Biochemist: The target is Glutaredoxin-C13 from Arabidopsis thaliana: MDKVMRMSSEKGVVIFTKSSCCLCYAVQILFRDLRVQPTIHEIDNDPDCREIEKALLRLGCSTAVPAVFVGGKLVGSTNEVMSLHLSGSLVPLIKPYQSILY

The starting minibinder is: SPFEEAMREFEEVIEDYVREKREREPEADAEEIRRKYRIFFRMIADLALKGPEAHLEEQIEMLPEYGFSPEQVERVRRIAYRLRNQ

The predicted pose of the binder on its target:
Amino acid sequence: MDKVMRMSSEKGVVIFTKSSCCLCYAVQILFRDLRVQPTIHEIDNDPDCREIEKALLRLGCSTAVPAVFVGGKLVGSTNEVMSLHLSGSLVPLIKPYQSILY
Amino acid sequence: SPFEEAMREFEEVIEDYVREKREREPEADAEEIRRKYRIFFRMIADLALKGPEAHLEEQIEMLPEYGFSPEQVERVRRIAYRLRNQ
């Protein structure tokens, strides 16, 4: 739990991923298209992978990956992120972290 | 490629949706709408190729909430499953 809280509290958009996860890739592309460079934590290379997964599920993520945090707060997994995107609520949430020079 | 062809067909669905949306809301930002759904349909294509069917269906079923007609949703489903079953 403490490791996930530290990793997720990094500034901006933080995404926990696995290397073969197609939904993780799609979510990363979404943020890059929205002019945000997310911090990626690829957990399948971490010796604590199982504990990180358990912690993410305890925090309320519907799947362990992708898990998206904005400004240290859990947004959710793919369904939650895409719902915010399609409703137009995602951009206001990430605006403080967008690149102005795009 | 089959992926590129699917994306072209998705663009046709987007243009149909944009036309209908702008008939009712002439002030709608067509480029913002195109960008929004292009991103979404890229995810649909990726799920069709590599993802579980349940995830693919979950994402397709979001579309009616945002004003896609049943016919447009079925067009999306047909494109996705053609890509999946290649």

All binding outcomes here are predictions, drawn from computed structures of the complex rather than measurements.

The first round is binder mutation Y37L, in helix 2, where the tyrosine rests against target L86. Gain, loss or neutral?

Structural biologist: A predicted loss. Leucine only grazes L86, and binder K36 and M62 also lose their packing there. The larger ring probably supports that whole cluster. We keep Y37.

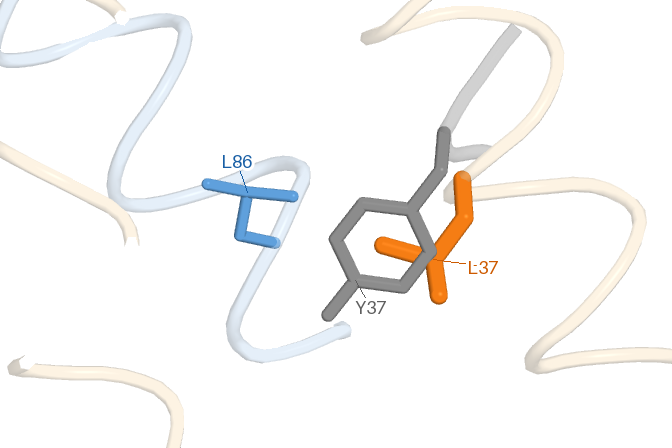
Y37L beside target L86, with the old side chain gray, the new one orange and target residues blue. Throughout, dashed lines are the polar contacts of just the one model drawn; some don't hold up in repeat predictions, and the text doesn't count them.

Biochemist: M43F replaces a helix 2 methionine touching target A26 and M82. True or false: binding stays about equal?

Structural biologist: False; predicted binding improves. Phenylalanine keeps those contacts and adds target V27 and T78, while binder Q59 now meets M82. The broad ring seems to fill this largely nonpolar patch better. M43F joins the working design.

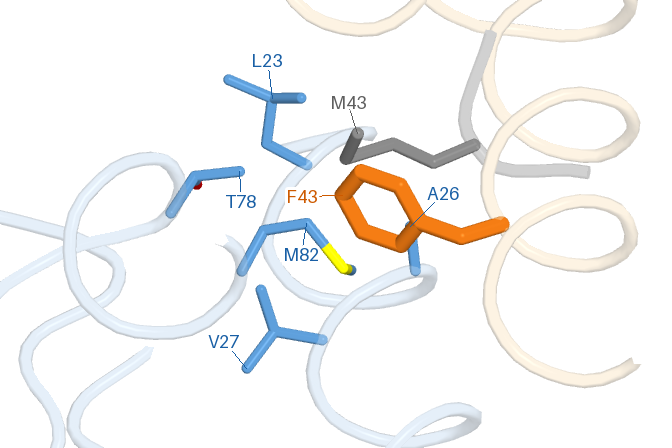
M43F with target L23, A26, V27, T78 and M82.

Biochemist: Now K36I with H55V. K36, in helix 2, packs against target H85 and L86 and hydrogen-bonds to both. H55, in helix 3, touches target L23. Does the binder become less sticky?

Structural biologist: Yes, far less in the prediction. No reliable binding arrangement emerges, so there are no contacts to interpret, and this round cannot separate the mutations. Both are dropped.

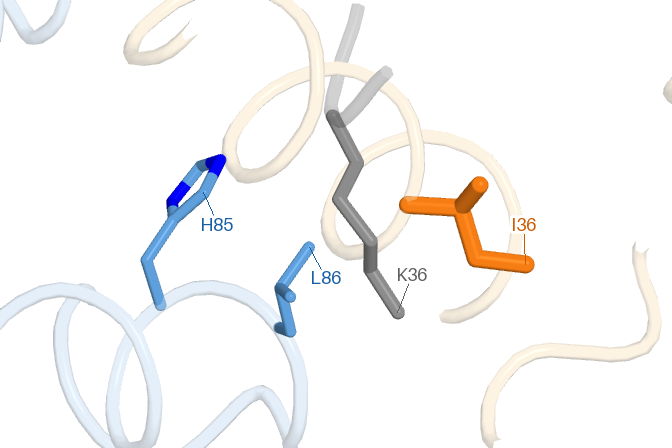
K36I near target H85 and L86, with the variant superimposed on the earlier design's pose.

Biochemist: M62, in helix 3, lies against target M82, S83 and L86. Can I order M62E without losing binding?

Structural biologist: No, predicted binding drops sharply. Glutamate trades that packing for a hydrogen bond to S83. Binder H55 and Q59 gain packing against target N79, but binder K36, I39 and F43 each lose some. Putting a charge against greasy side chains is probably costly.

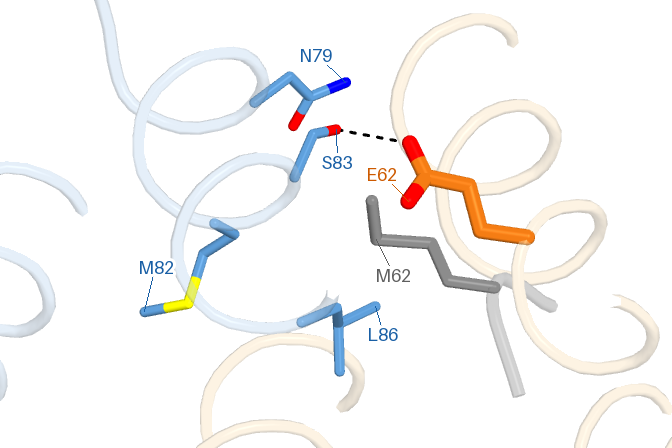
M62E with target N79, M82, S83 and L86.

Biochemist: Is M62V, at that same site, a better binder than the working design?

Structural biologist: No, it is predicted to be poorer. Valine just brushes target L86. Binder H55 gains a hydrogen bond to target N79, but other contacts go, including binder R42's salt bridge to target D33. The site apparently needs reach as well as hydrophobicity, so M62 stays.

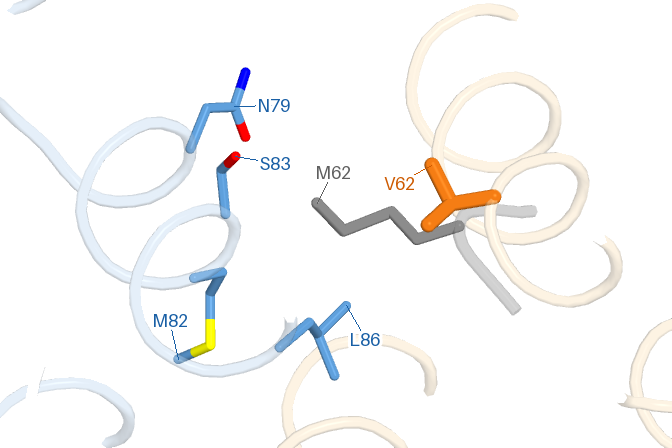
M62V with target N79, M82, S83 and L86.

Biochemist: F43 covers target A26, V27, T78 and M82. Does F43L give better affinity?

Structural biologist: No, poorer predicted affinity. Like methionine, leucine reaches only A26 and M82. Binder R42 also loses its salt bridge, and Q59 its M82 contact. The ring's extra coverage seems to matter, and F43 stays.

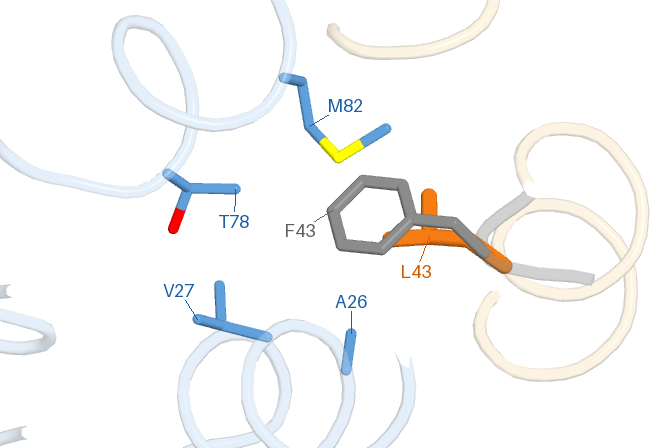
F43L with target A26, V27, T78 and M82.

Biochemist: I39, in helix 2, touches target D33, L34 and H85. How would you label I39V?

Structural biologist: A loss in the model. Valine holds L34 and H85 but misses D33, plausibly because it is one carbon smaller. We retain isoleucine.

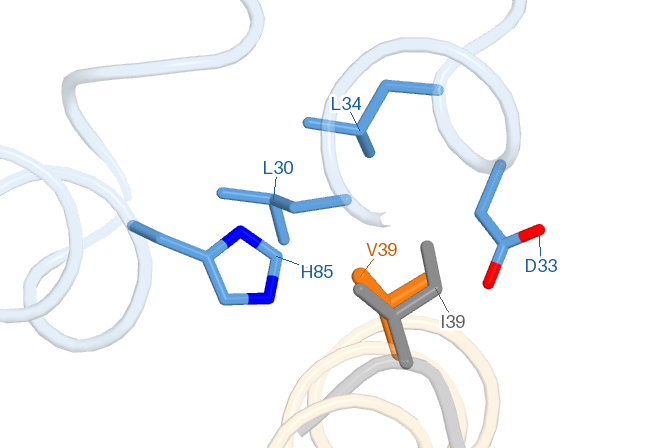
I39V with target L30, D33, L34 and H85.

Biochemist: K36R replaces the lysine that packs and hydrogen-bonds with target H85 and L86. My claim is that binding is about unchanged.

Structural biologist: False; the variant is predicted to bind better. Arginine keeps the packing, the bond from its own backbone to H85, and the bond to L86's backbone. Binder Q59 loses its packing on target M82. These contacts don't explain the gain, but K36R carries forward.

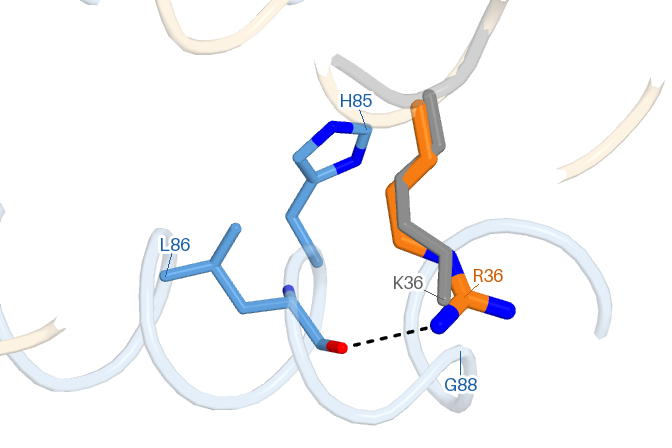
K36R with target H85, L86 and G88.

Biochemist: H55D and Y66F come together in helix 3. H55 touches target L23, and Y66 lies against target L86 and S87. Less sticky?

Structural biologist: No, stickier by prediction. Both new residues keep the same partners, so the reason is unclear and neither can take the credit alone. Both enter the working design.

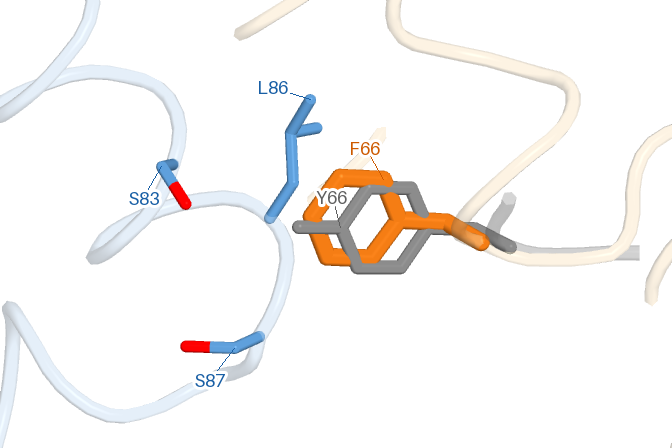
Y66F with target S83, L86 and S87.

Biochemist: Binder R35, in helix 2, has no persistent contact with the target. Is R35D safe to order?

Structural biologist: Yes, predicted binding holds about steady. Aspartate makes no lasting contact either, which may explain why reversing the charge matters little. Binder R36 picks up target G88, but the working design is unchanged.

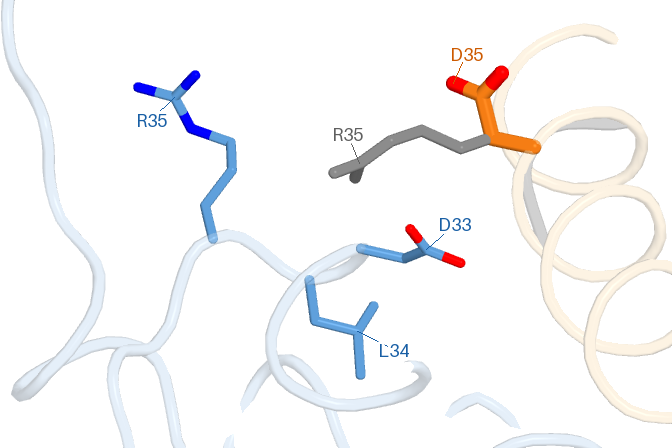
Binder mutation R35D near the target's D33, L34 and R35.

Biochemist: R36 packs and hydrogen-bonds with target H85 and L86. Is the R36I version a better binder?

Structural biologist: No, they are computed to be on par, and R36 stays. Isoleucine loses the bond to L86's backbone but keeps the packing and its own backbone bond to H85. This casts suspicion on H55V in the earlier K36I pairing, although the surrounding sequence has since changed.

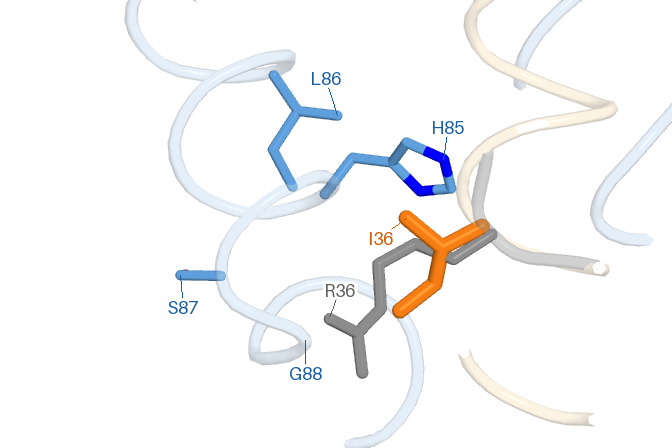
R36I with target H85, L86, S87 and G88.

Biochemist: F40, in helix 2, sits against target M82 and L86. Does F40D improve affinity?

Structural biologist: No, predicted affinity is far poorer. The binder shifts position, and aspartate instead packs against target R32 and forms a salt bridge with it. That apparently cannot replace an aromatic ring on the hydrophobic patch. We keep F40.

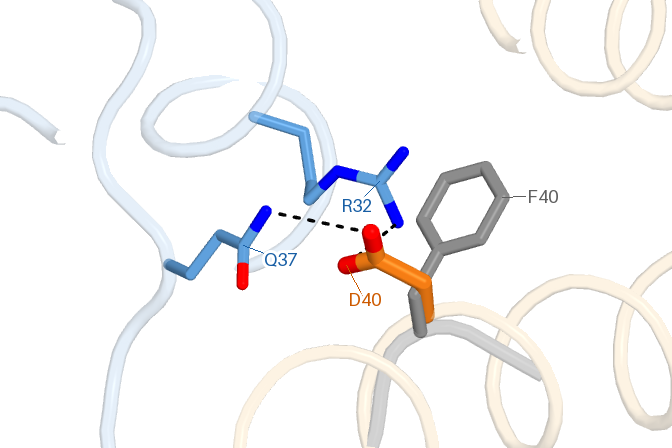
F40D with target R32 and Q37, with the old binder superimposed on the new pose.

Biochemist: R36T replaces the arginine at target H85 and L86. Gain, loss or neutral?

Structural biologist: A predicted loss, so R36 remains. Threonine keeps the same contacts as isoleucine and lacks the same bond to L86, so that bond alone cannot explain it. Perhaps a small polar side chain covers this surface less well.

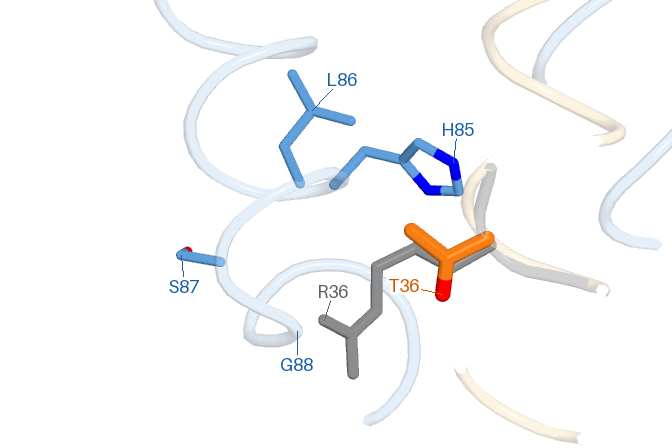
R36T with target H85, L86, S87 and G88.

Biochemist: R35E changes the binder arginine that lacks a steady target partner. True or false: binding is about equal?

Structural biologist: True, in the model. Glutamate finds no regular partner either, suggesting this position contributes little to the interface. R35 stays.

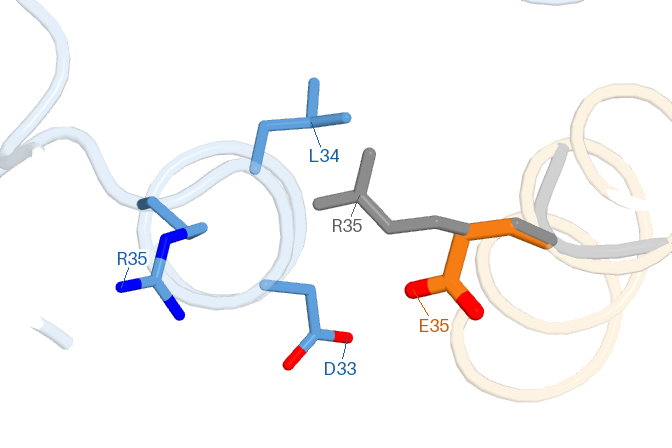
Binder mutation R35E near the target's D33, L34 and R35.

Biochemist: D46, in helix 2, only skims target I29. Does D46I make the binder less sticky?

Structural biologist: No, it is predicted to be stickier. Isoleucine settles against target Y25, A26 and I29. Replacing a charge with a branched hydrocarbon likely extends the hydrophobic interface beside binder F43. D46I is kept.

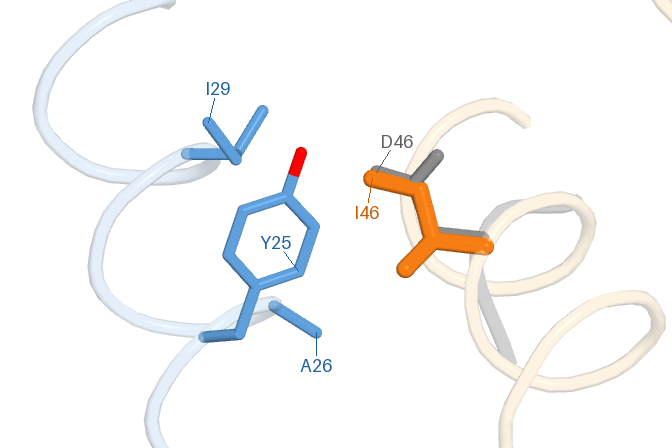
D46I with target Y25, A26 and I29.

Biochemist: Q59, in helix 3, hydrogen-bonds to target N79. Can I order Q59D without losing binding?

Structural biologist: No, binding is expected to drop. Aspartate makes only glancing contact with target T78 and N79, and the hydrogen bond disappears, though binder M62 now touches N79. The shorter side chain probably cannot reach well enough, so Q59 stays.

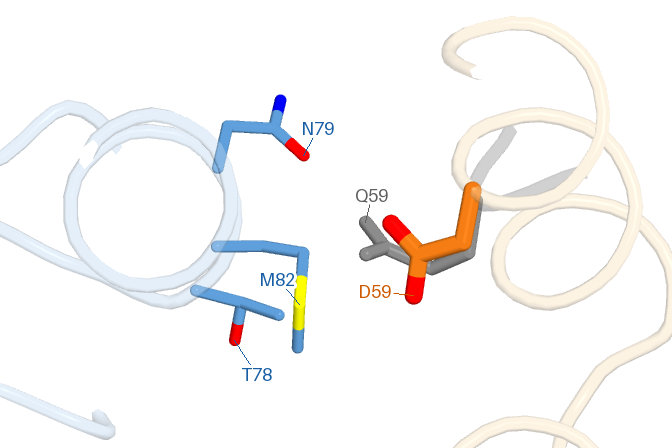
Q59D with target T78, N79 and M82.

Biochemist: Which design is best overall?

Structural biologist: The one carrying K36R, M43F, D46I, H55D and Y66F. It is predicted to bind far better than the start, with a confidently modeled interface: SPFEEAMREFEEVIEDYVREKREREPEADAEEIRRRYRIFFRFIAILALKGPEADLEEQIEMLPEFGFSPEQVERVRRIAYRLRNQ

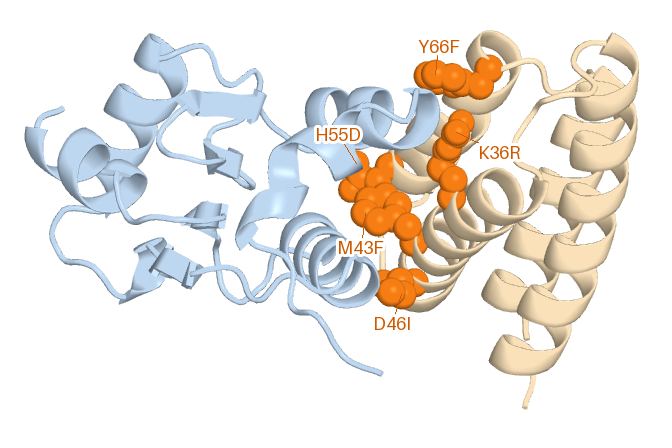
The final complex, with the target pale blue, the binder pale orange and side chains that differ from the start as orange spheres.

Biochemist: What does this target want from a binder?

Structural biologist: The predictions favor large, mostly nonpolar side chains across its helical face. Around target M82 and L86, that means binder Y37, F40 and the long M62, with F66 alongside. Toward target Y25, A26, V27 and I29, they favor an aromatic ring at binder position 43 and isoleucine at 46. Isoleucine also suits position 39, near target L34 and H85.

Among polar contacts, they favor Q59 reaching target N79, and the final model also pairs binder E58 with N79 and binder R42 with target D33. Binder position 36 does about equally well with arginine or isoleucine, while 35 tolerates either charge. The predictions argue against acidic residues at binder positions 40 and 62, and against the smaller replacements tried at 37, 39, 43, 59 and 62, or threonine at 36.